# Editing a minibinder against a bacterial 4VR domain protein

A phenylalanine in a loop of the target, a bacterial 4-vinyl reductase (4VR) domain-containing protein, marks this binding site. Around it lie hydrophobic helix faces and a polar patch of serines and aspartates.

Target sequence: MPHDLSKEFFALYHAAVFESLGEDAPKYNARIGMILANSWLKGLKELPSGDEGFKEALETYFRESFSFADLAEMTFSTGGEASVHIKGCDICHGNEILRNGGKKGSCPVSQMIKSAMGKTLKRNVELTGSEKPGPIGECYLKYRIKE

Starting minibinder, 77 residues: GEPFSYSRFRRLRRTDPFAAFPAGRRFYDQNPGLSRAEKDAEFLRLARAAGSDITARQVSRLLRRFGIMFEVFEQLQ

Computed backbone of the complex, before any changes:
């Protein structure tokens, strides 16, 4: 059945690439995330300032420019914790293809956000995990922002 | 190289993503002077000529995704 297919194509492409990378997947995932972050931040007139500035820039980027997902909503918690709720993500669909084939998923979006946050807040940022409680394409990315 | 073919690109998308990606890139390589809106319009025209019912919104998302990926791959080299 033909269907229009940019979302499905990029899920398939992501899965094919990361399956082929095998043991190298984490290295390339981190590099791709950094490149995505640099490309995003280079396009801004000025770097966002502080937690709220970064939150606004991230949510705007997902809404207006980063077409691989529909929305991102960022929440900062006490103790340096942060969560990014992402909806409608093509990469998540690609990662389900990988998992259905017995392979680990790779999320360059999580690495993009980590890198961009570190650059804008000028702090070390650790990706501590992810949760996928809803439909495919929805996830919560968890970060710890160190002083 | 060969002209971009929407029919070939569409066929490959389901069967061989590693071939489909460079097939899709060929559109960009052969239309370097077009603005984003002009690329969207030309891609849509080619898709319609091939019998696709793809919408303008779907074309815009597809080509924006390609643009992001091309920037990534240029920097990986």
């Amino acid at each position: 059945m033909p269907h229009d297919l940019s979302k499905e194509f990029f899920a398939l492409y992501h899965a094919a690439v990361f399956e082929s990378l095998g043991e190298d997947a984490p290295k390339y995932n981190a590099r791709i995330g950094m490149i995505l972050a640099n490309s995003w931040l280079k396009g801004l007139k000025e770097l966002p300032s502080g937690d709220e500035g970064f939150k606004e820039a991230l949510e705007t980027y997902f809404r207006e420019s980063f077409s691989f997902a529909d929305l991102a909503e960022m929440t900062f918690s006490t103790g340096g914790e942060a969560s990014v709720h992402i909806k409608g993500c093509d990469i998540c669909h690609g990662n389900e293809i990988l998992r259905n084939g017995g392979k680990k998923g790779s999320c360059p979006v999580s690495q993009m956000i980590k890198s961009a946050m570190g650059k804008t807040l000028k702090r070390n940022v650790e990706l501590t995990g992810s949760e996928k409680p809803g439909p495919i394409g929805e996830c919560y990315l968890k970060y710890r922002i160190k002083e | 190289g060969e002209p971009f073919s929407y029919s070939r690109f569409r066929r490959l998308r389901r069967t061989d993503p590693f071939a489909a990606f460079p097939a899709g890139r060929r559109f960009y390589d052969q239309n370097p002077g077009l603005s984003r809106a002009e690329k969207d319009a030309e891609f849509l025209r080619l898709a319609r000529a091939a019998g696709s019912d793809i919408t303008a919104r779907q074309v815009s998302r597809l080509l924006r995704r390609f643009g992001i990926m091309f920037e990534v791959f240029e920097q990986l080299q």

All structures here are modelled, and every verdict on binding is a prediction drawn from them, not a measurement.

The binder's fourth helix runs across the target's Phe10, the loop residue Phe68, and a patch formed by Ile32, Ile35 and Leu36. Its first two helices meet the target between Leu5 and Val17. Each candidate is made from the best design so far, called the parent, and compared with it.

## 1. R65K

With R65K, predicted affinity increases, and this candidate becomes the parent. Like the arginine, Lys65 in the binder's fourth helix forms a salt bridge with the target's Asp90, hydrogen-bonds to Ser6 and the Ser67 backbone, and rests against Phe10 and Phe68. Both it and binder Arg61 now lie near the target's positive Lys7, so the contacts don't explain the gain.

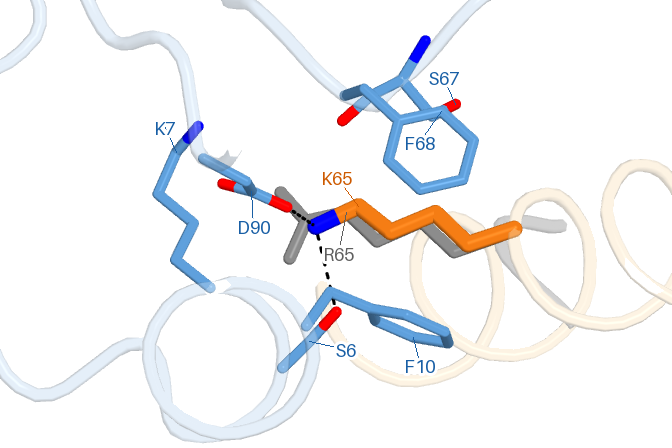
R65K, with the old side chain gray, the new one orange, and target residues including Ser6, Phe68 and Asp90 blue. In every panel, a dashed line is a polar contact in that particular model; the text follows the consensus of the predictions, so the two can differ.

## 2. P17H + K65V

P17H + K65V scores far below the parent, with no reliable bound structure. Pro17, in the binder's second helix, had nestled against the target's Leu12, Tyr13 and Ala16. Histidine may fit poorly there, and valine cannot replace the lysine's salt bridge, so either edit could be responsible.

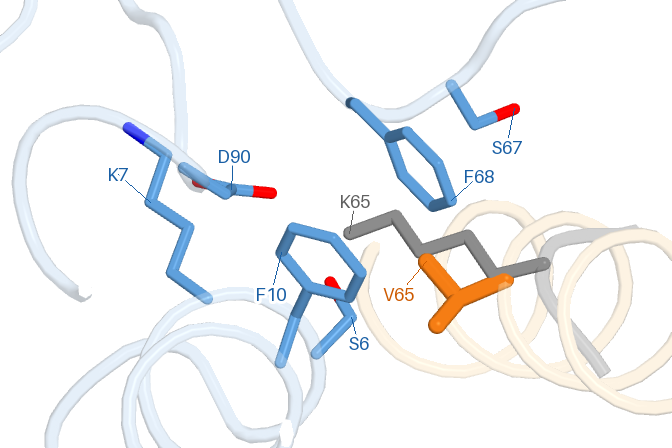
K65V beside the target's Ser6, Phe10, Phe68 and Asp90.

## 3. F21L + V72Y

Predicted binding is greatly reduced by F21L + V72Y, and the binder's placement becomes uncertain. In the parent, Phe21 meets the target's aromatic Phe9 and Tyr13, while Val72 sits against its Ile32, Ile35 and Leu36. Lost ring packing and crowding by tyrosine are both plausible causes.

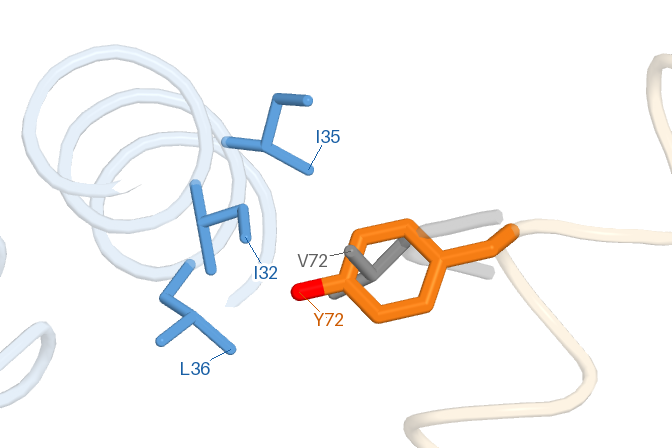
V72Y overlaid on the parent's pose, with target Ile32, Ile35 and Leu36.

## 4. L76Y

L76Y is computed to be strongly unfavorable. Near the binder's C-terminus, Leu76 lies against the target's Arg31, Ile32 and Ile35 and makes a backbone hydrogen bond to Arg31. The candidate yields no dependable complex, perhaps because a long, rigid ring cannot settle where leucine does.

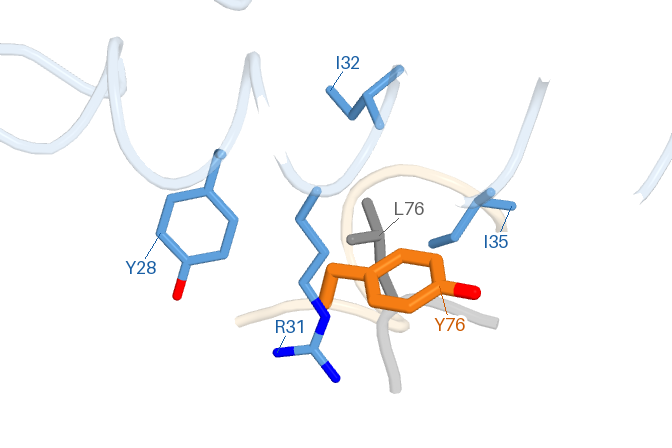
L76Y near the target's Tyr28, Arg31, Ile32 and Ile35.

## 5. K65H + E71N

For K65H + E71N, predicted affinity decreases sharply, and no clear binding mode emerges. Histidine, shorter than lysine and mostly neutral, is probably a poor partner for the target's Asp90. Asparagine might also disturb the hydrogen bond from binder Glu71 to target Ser39, but the effects cannot be separated.

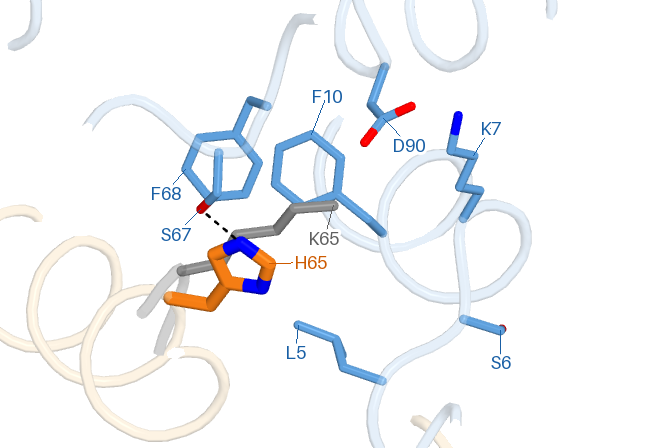
K65H among target residues including Ser6, Ser67, Phe68 and Asp90.

## 6. Q75L

Q75L scores far below the parent. The binder's Gln75 leans on the target's Ile35, which would seem a natural partner for leucine, yet the candidate cannot be placed with confidence. That contact offers no explanation for the loss.

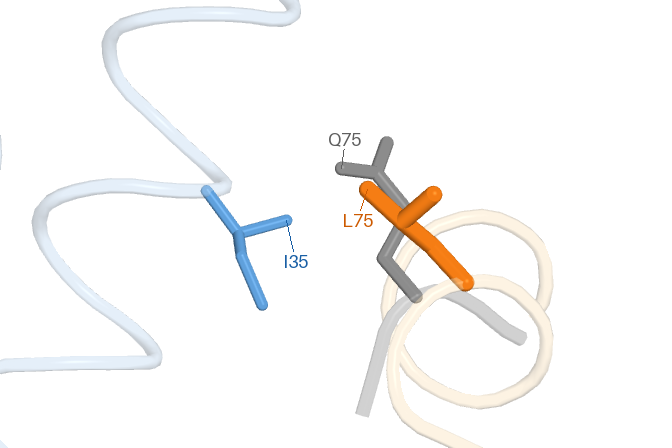
Q75L superimposed on the parent's pose, beside target Ile35.

## 7. L76E

L76E greatly reduces predicted binding and leaves the bound arrangement unresolved. Glutamate could in principle pair with the target's Arg31. However, it also puts a charge where leucine covered the target's Ile32 and Ile35, which probably costs more than such pairing returns.

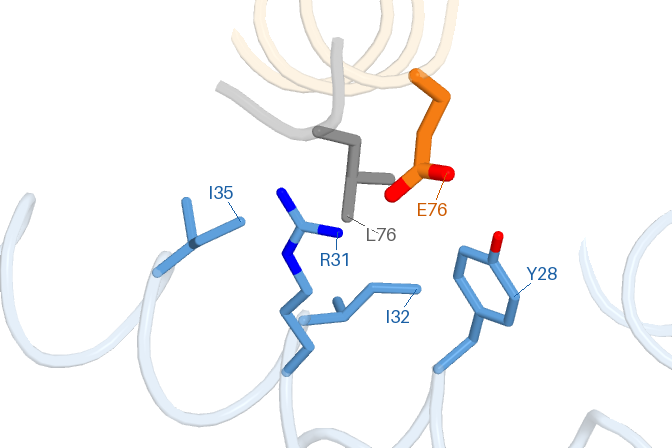
L76E laid onto the parent's pose, with target Tyr28, Arg31, Ile32 and Ile35.

## 8. K65L

Predicted affinity decreases steeply with K65L, and the model finds no convincing complex. Leucine offers a greasy surface to the target's Phe10 and Phe68, but its side chain cannot bond to Ser6 or Asp90. Because this edit comes alone, it suggests that the lysine's reach and charged tip matter.

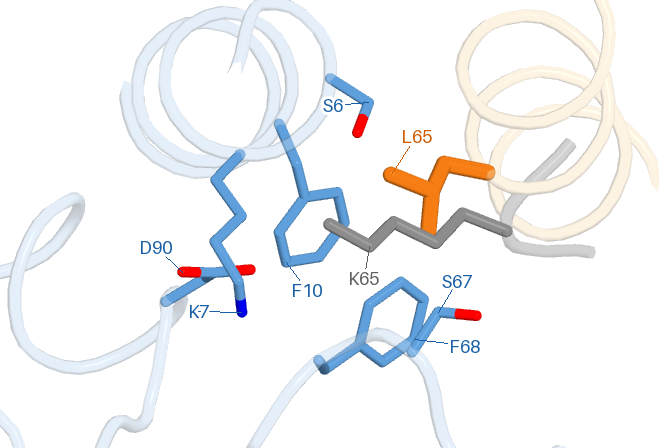
K65L with the target's Ser6, Phe10, Phe68 and Asp90.

## 9. R61H + I68V

R61H + I68V is computed to be highly unfavorable. Binder Arg61 had a salt bridge to the target's Asp70 and hydrogen bonds to the backbone of Ser67 and Ala69, whereas histidine only grazes Ser6 and Ser67. Binder Val68 keeps the isoleucine's contact with target Phe68 but loses Phe66. Both edits loosen the modelled hold on this loop, and either may contribute.

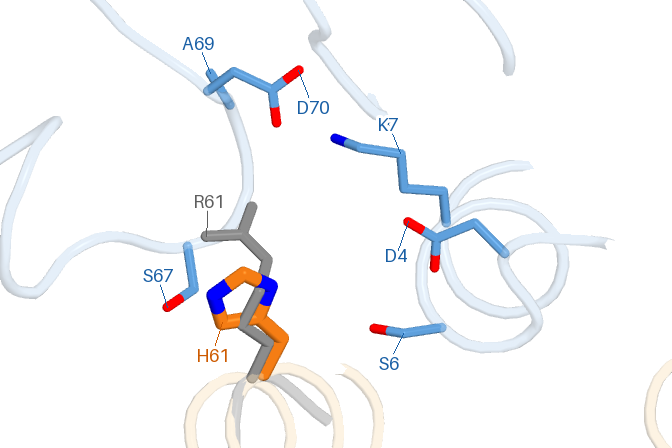
R61H near target residues including Ser6, Ser67, Ala69 and Asp70.

## 10. L62H

With L62H, the candidate scores far below the parent and has no trustworthy placement. Leu62, on the binder's fourth helix, had tucked against the target's Ser6 and Phe10. A polar imidazole is likely a poorer cover for that phenyl ring.

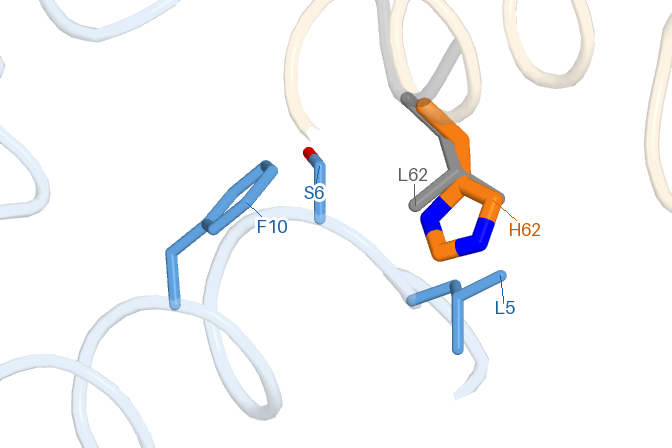
L62H beside the target's Leu5, Ser6 and Phe10.

## 11. F18L + E71D

Predicted binding is improved by F18L + E71D, and both edits carry forward. Leu18, in the binder's second helix, keeps the phenylalanine's contacts with target Ala16 and Val17 and adds Tyr13. The shorter Asp71 still hydrogen-bonds to target Ser39.

Elsewhere, binder Arg13 gains a salt bridge to target Glu8, and binder Leu62 and Lys65 gain backbone-mediated hydrogen bonds with target Ser6. The binder may be seating itself more snugly, though neither edit can take sole credit.

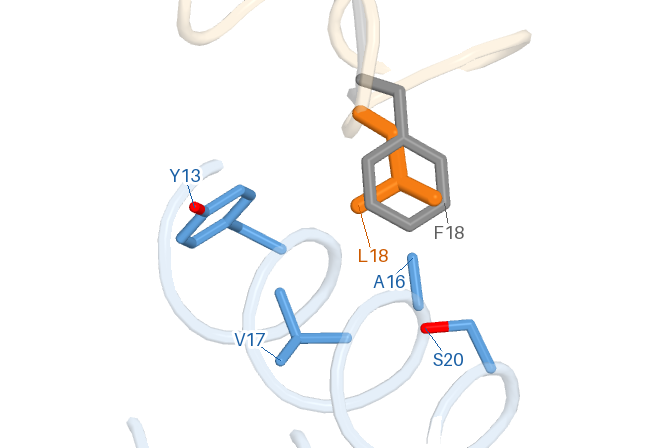
F18L with the target's Tyr13, Ala16, Val17 and Ser20.

## 12. M69Q

M69Q sharply decreases predicted affinity. In the parent, Met69 extends from the fourth helix onto the target's Phe68, but with glutamine no reliable complex is modelled. The side chains are similar in length, so the likely problem is a polar amide replacing a thioether that suits aromatic rings.

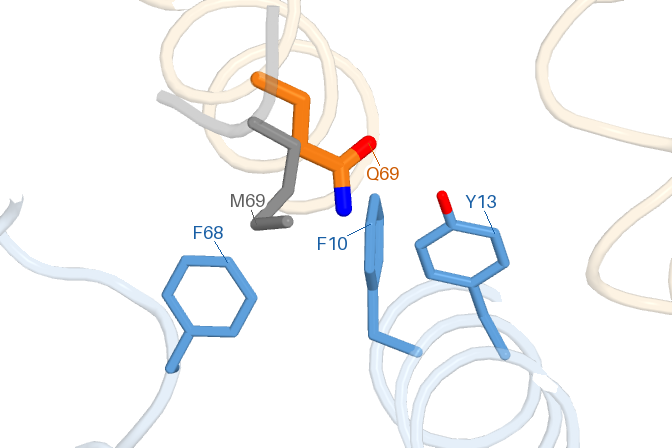
M69Q overlaid on the parent's pose, near target Phe10, Tyr13 and Phe68.

## 13. L76V

The L76V candidate scores far below the parent. Valine touches the target's Tyr28 but gives up leucine's contacts with Arg31, Ile32 and Ile35, including the backbone hydrogen bond. Binder Lys65 also loses some of its contact with target Ser6. Together with the tyrosine and glutamate results, this suggests that leucine's shape matters as well as its hydrophobicity.

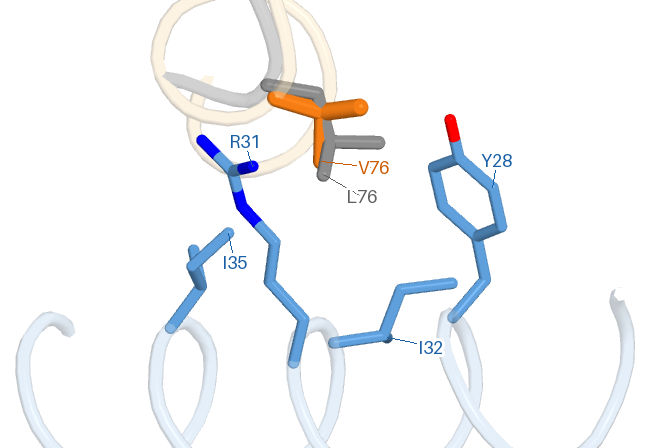
L76V among the target's Tyr28, Arg31, Ile32 and Ile35.

## 14. F9W + Q58E

F9W + Q58E is computed to be favorable and becomes the parent. In the binder's first helix, the larger Trp9 keeps contact with the target's own Phe9 and also reaches Leu5. That target leucine gains binder Arg10 as a neighbour and loses binder Ile54.

Binder Glu58 stays against target Asp4, now with a like charge, but adds a hydrogen bond to the Leu5 backbone. Better engagement of Leu5, through either edit or both, may outweigh the repulsion.

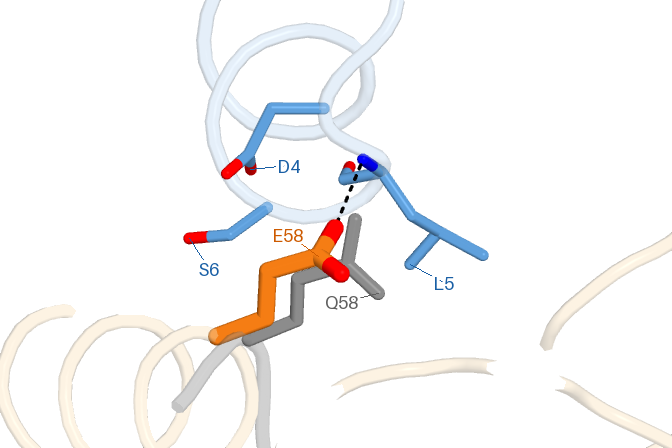
Q58E beside the target's Asp4, Leu5 and Ser6.

## 15. M69Q

On the new parent, M69Q again leaves predicted binding greatly reduced, with no settled position for the binder. Met69 still rests on target Phe68 in this parent, and the changes around target Leu5 apparently cannot compensate for replacing it.

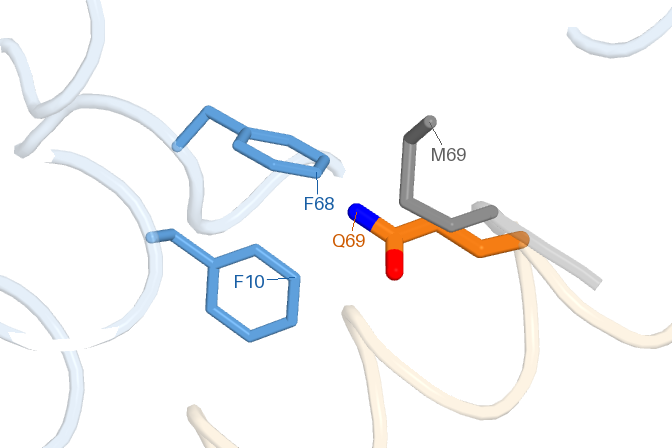
M69Q superimposed on the parent's pose, with target Phe10 and Phe68.

## 16. F66L + M69Q

F66L + M69Q scores far below the parent, and its binding mode is uncertain. Besides the methionine, it removes the binder's Phe66 ring from against the target's Phe9 and Phe10. Since M69Q alone causes a large predicted loss, the effect of F66L remains unknown.

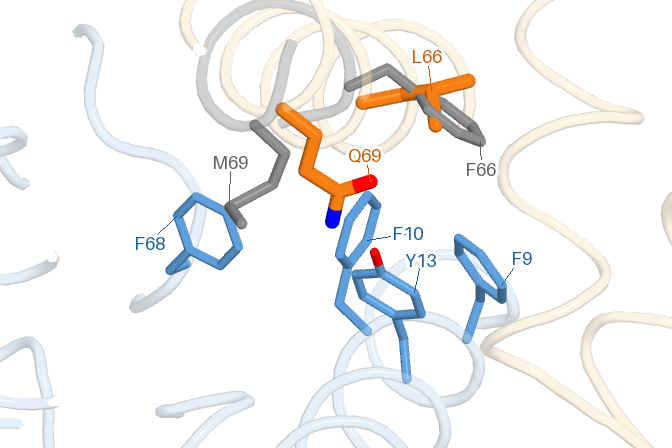
F66L + M69Q laid onto the parent's pose, with target Phe9, Phe10, Tyr13 and Phe68.

## 17. A23V + M69Q

With A23V + M69Q, predicted affinity decreases greatly and no credible complex appears. Ala23, in the binder's second helix, has no consistent contact with the target. Valine there fails to offset the loss of methionine beside target Phe68, and its own effect cannot be judged.

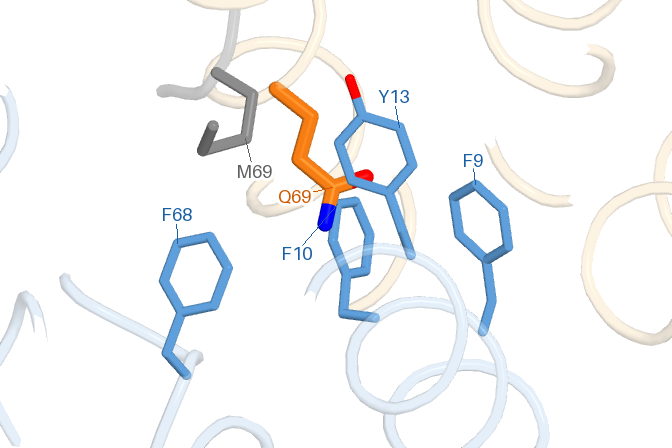
M69Q overlaid on the parent's pose, beside target Phe9, Phe10, Tyr13 and Phe68.

## The best design and what the target wants

Candidate 14, carrying F9W + F18L + Q58E + R65K + E71D, is the best overall. It scores far above the starting design, and its interface is predicted with confidence.

Final sequence: GEPFSYSRWRRLRRTDPLAAFPAGRRFYDQNPGLSRAEKDAEFLRLARAAGSDITAREVSRLLRKFGIMFDVFEQLQ

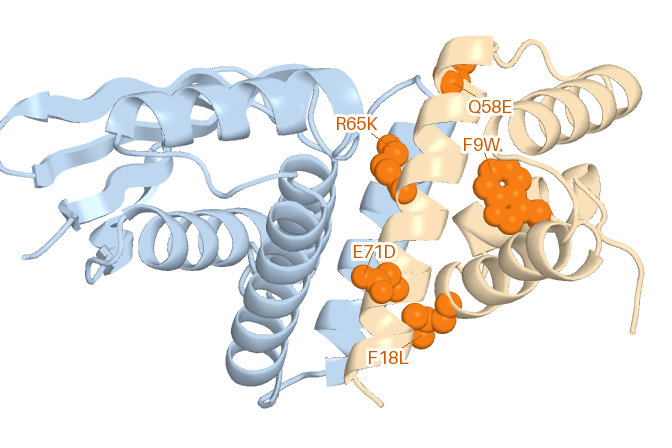
The final complex, with the target pale blue, the binder pale orange, and side chains that differ from the start as orange spheres.

The predictions favor a fourth helix with a closely fitted hydrophobic face: binder Leu62 on target Phe10, Met69 on target Phe68, and Leu76 on target Ile32 and Ile35. The binder's Phe21, Phe66, Ile68 and Val72 add nonpolar contacts, though they were only changed in paired edits.

At the polar patch, the models favor long, positive side chains: lysine ahead of arginine at binder position 65, facing target Asp90, and probably arginine at 61, facing target Asp70. Toward the edges, they prefer binder Leu18 together with Asp71, and Trp9 together with Glu58.

The same predictions argue against polar replacements at binder positions 62 and 69, uncharged residues at 65, and bulkier, shorter or acidic substitutes for Leu76. They also favor keeping glutamine over leucine at 75, even beside a hydrophobic target residue.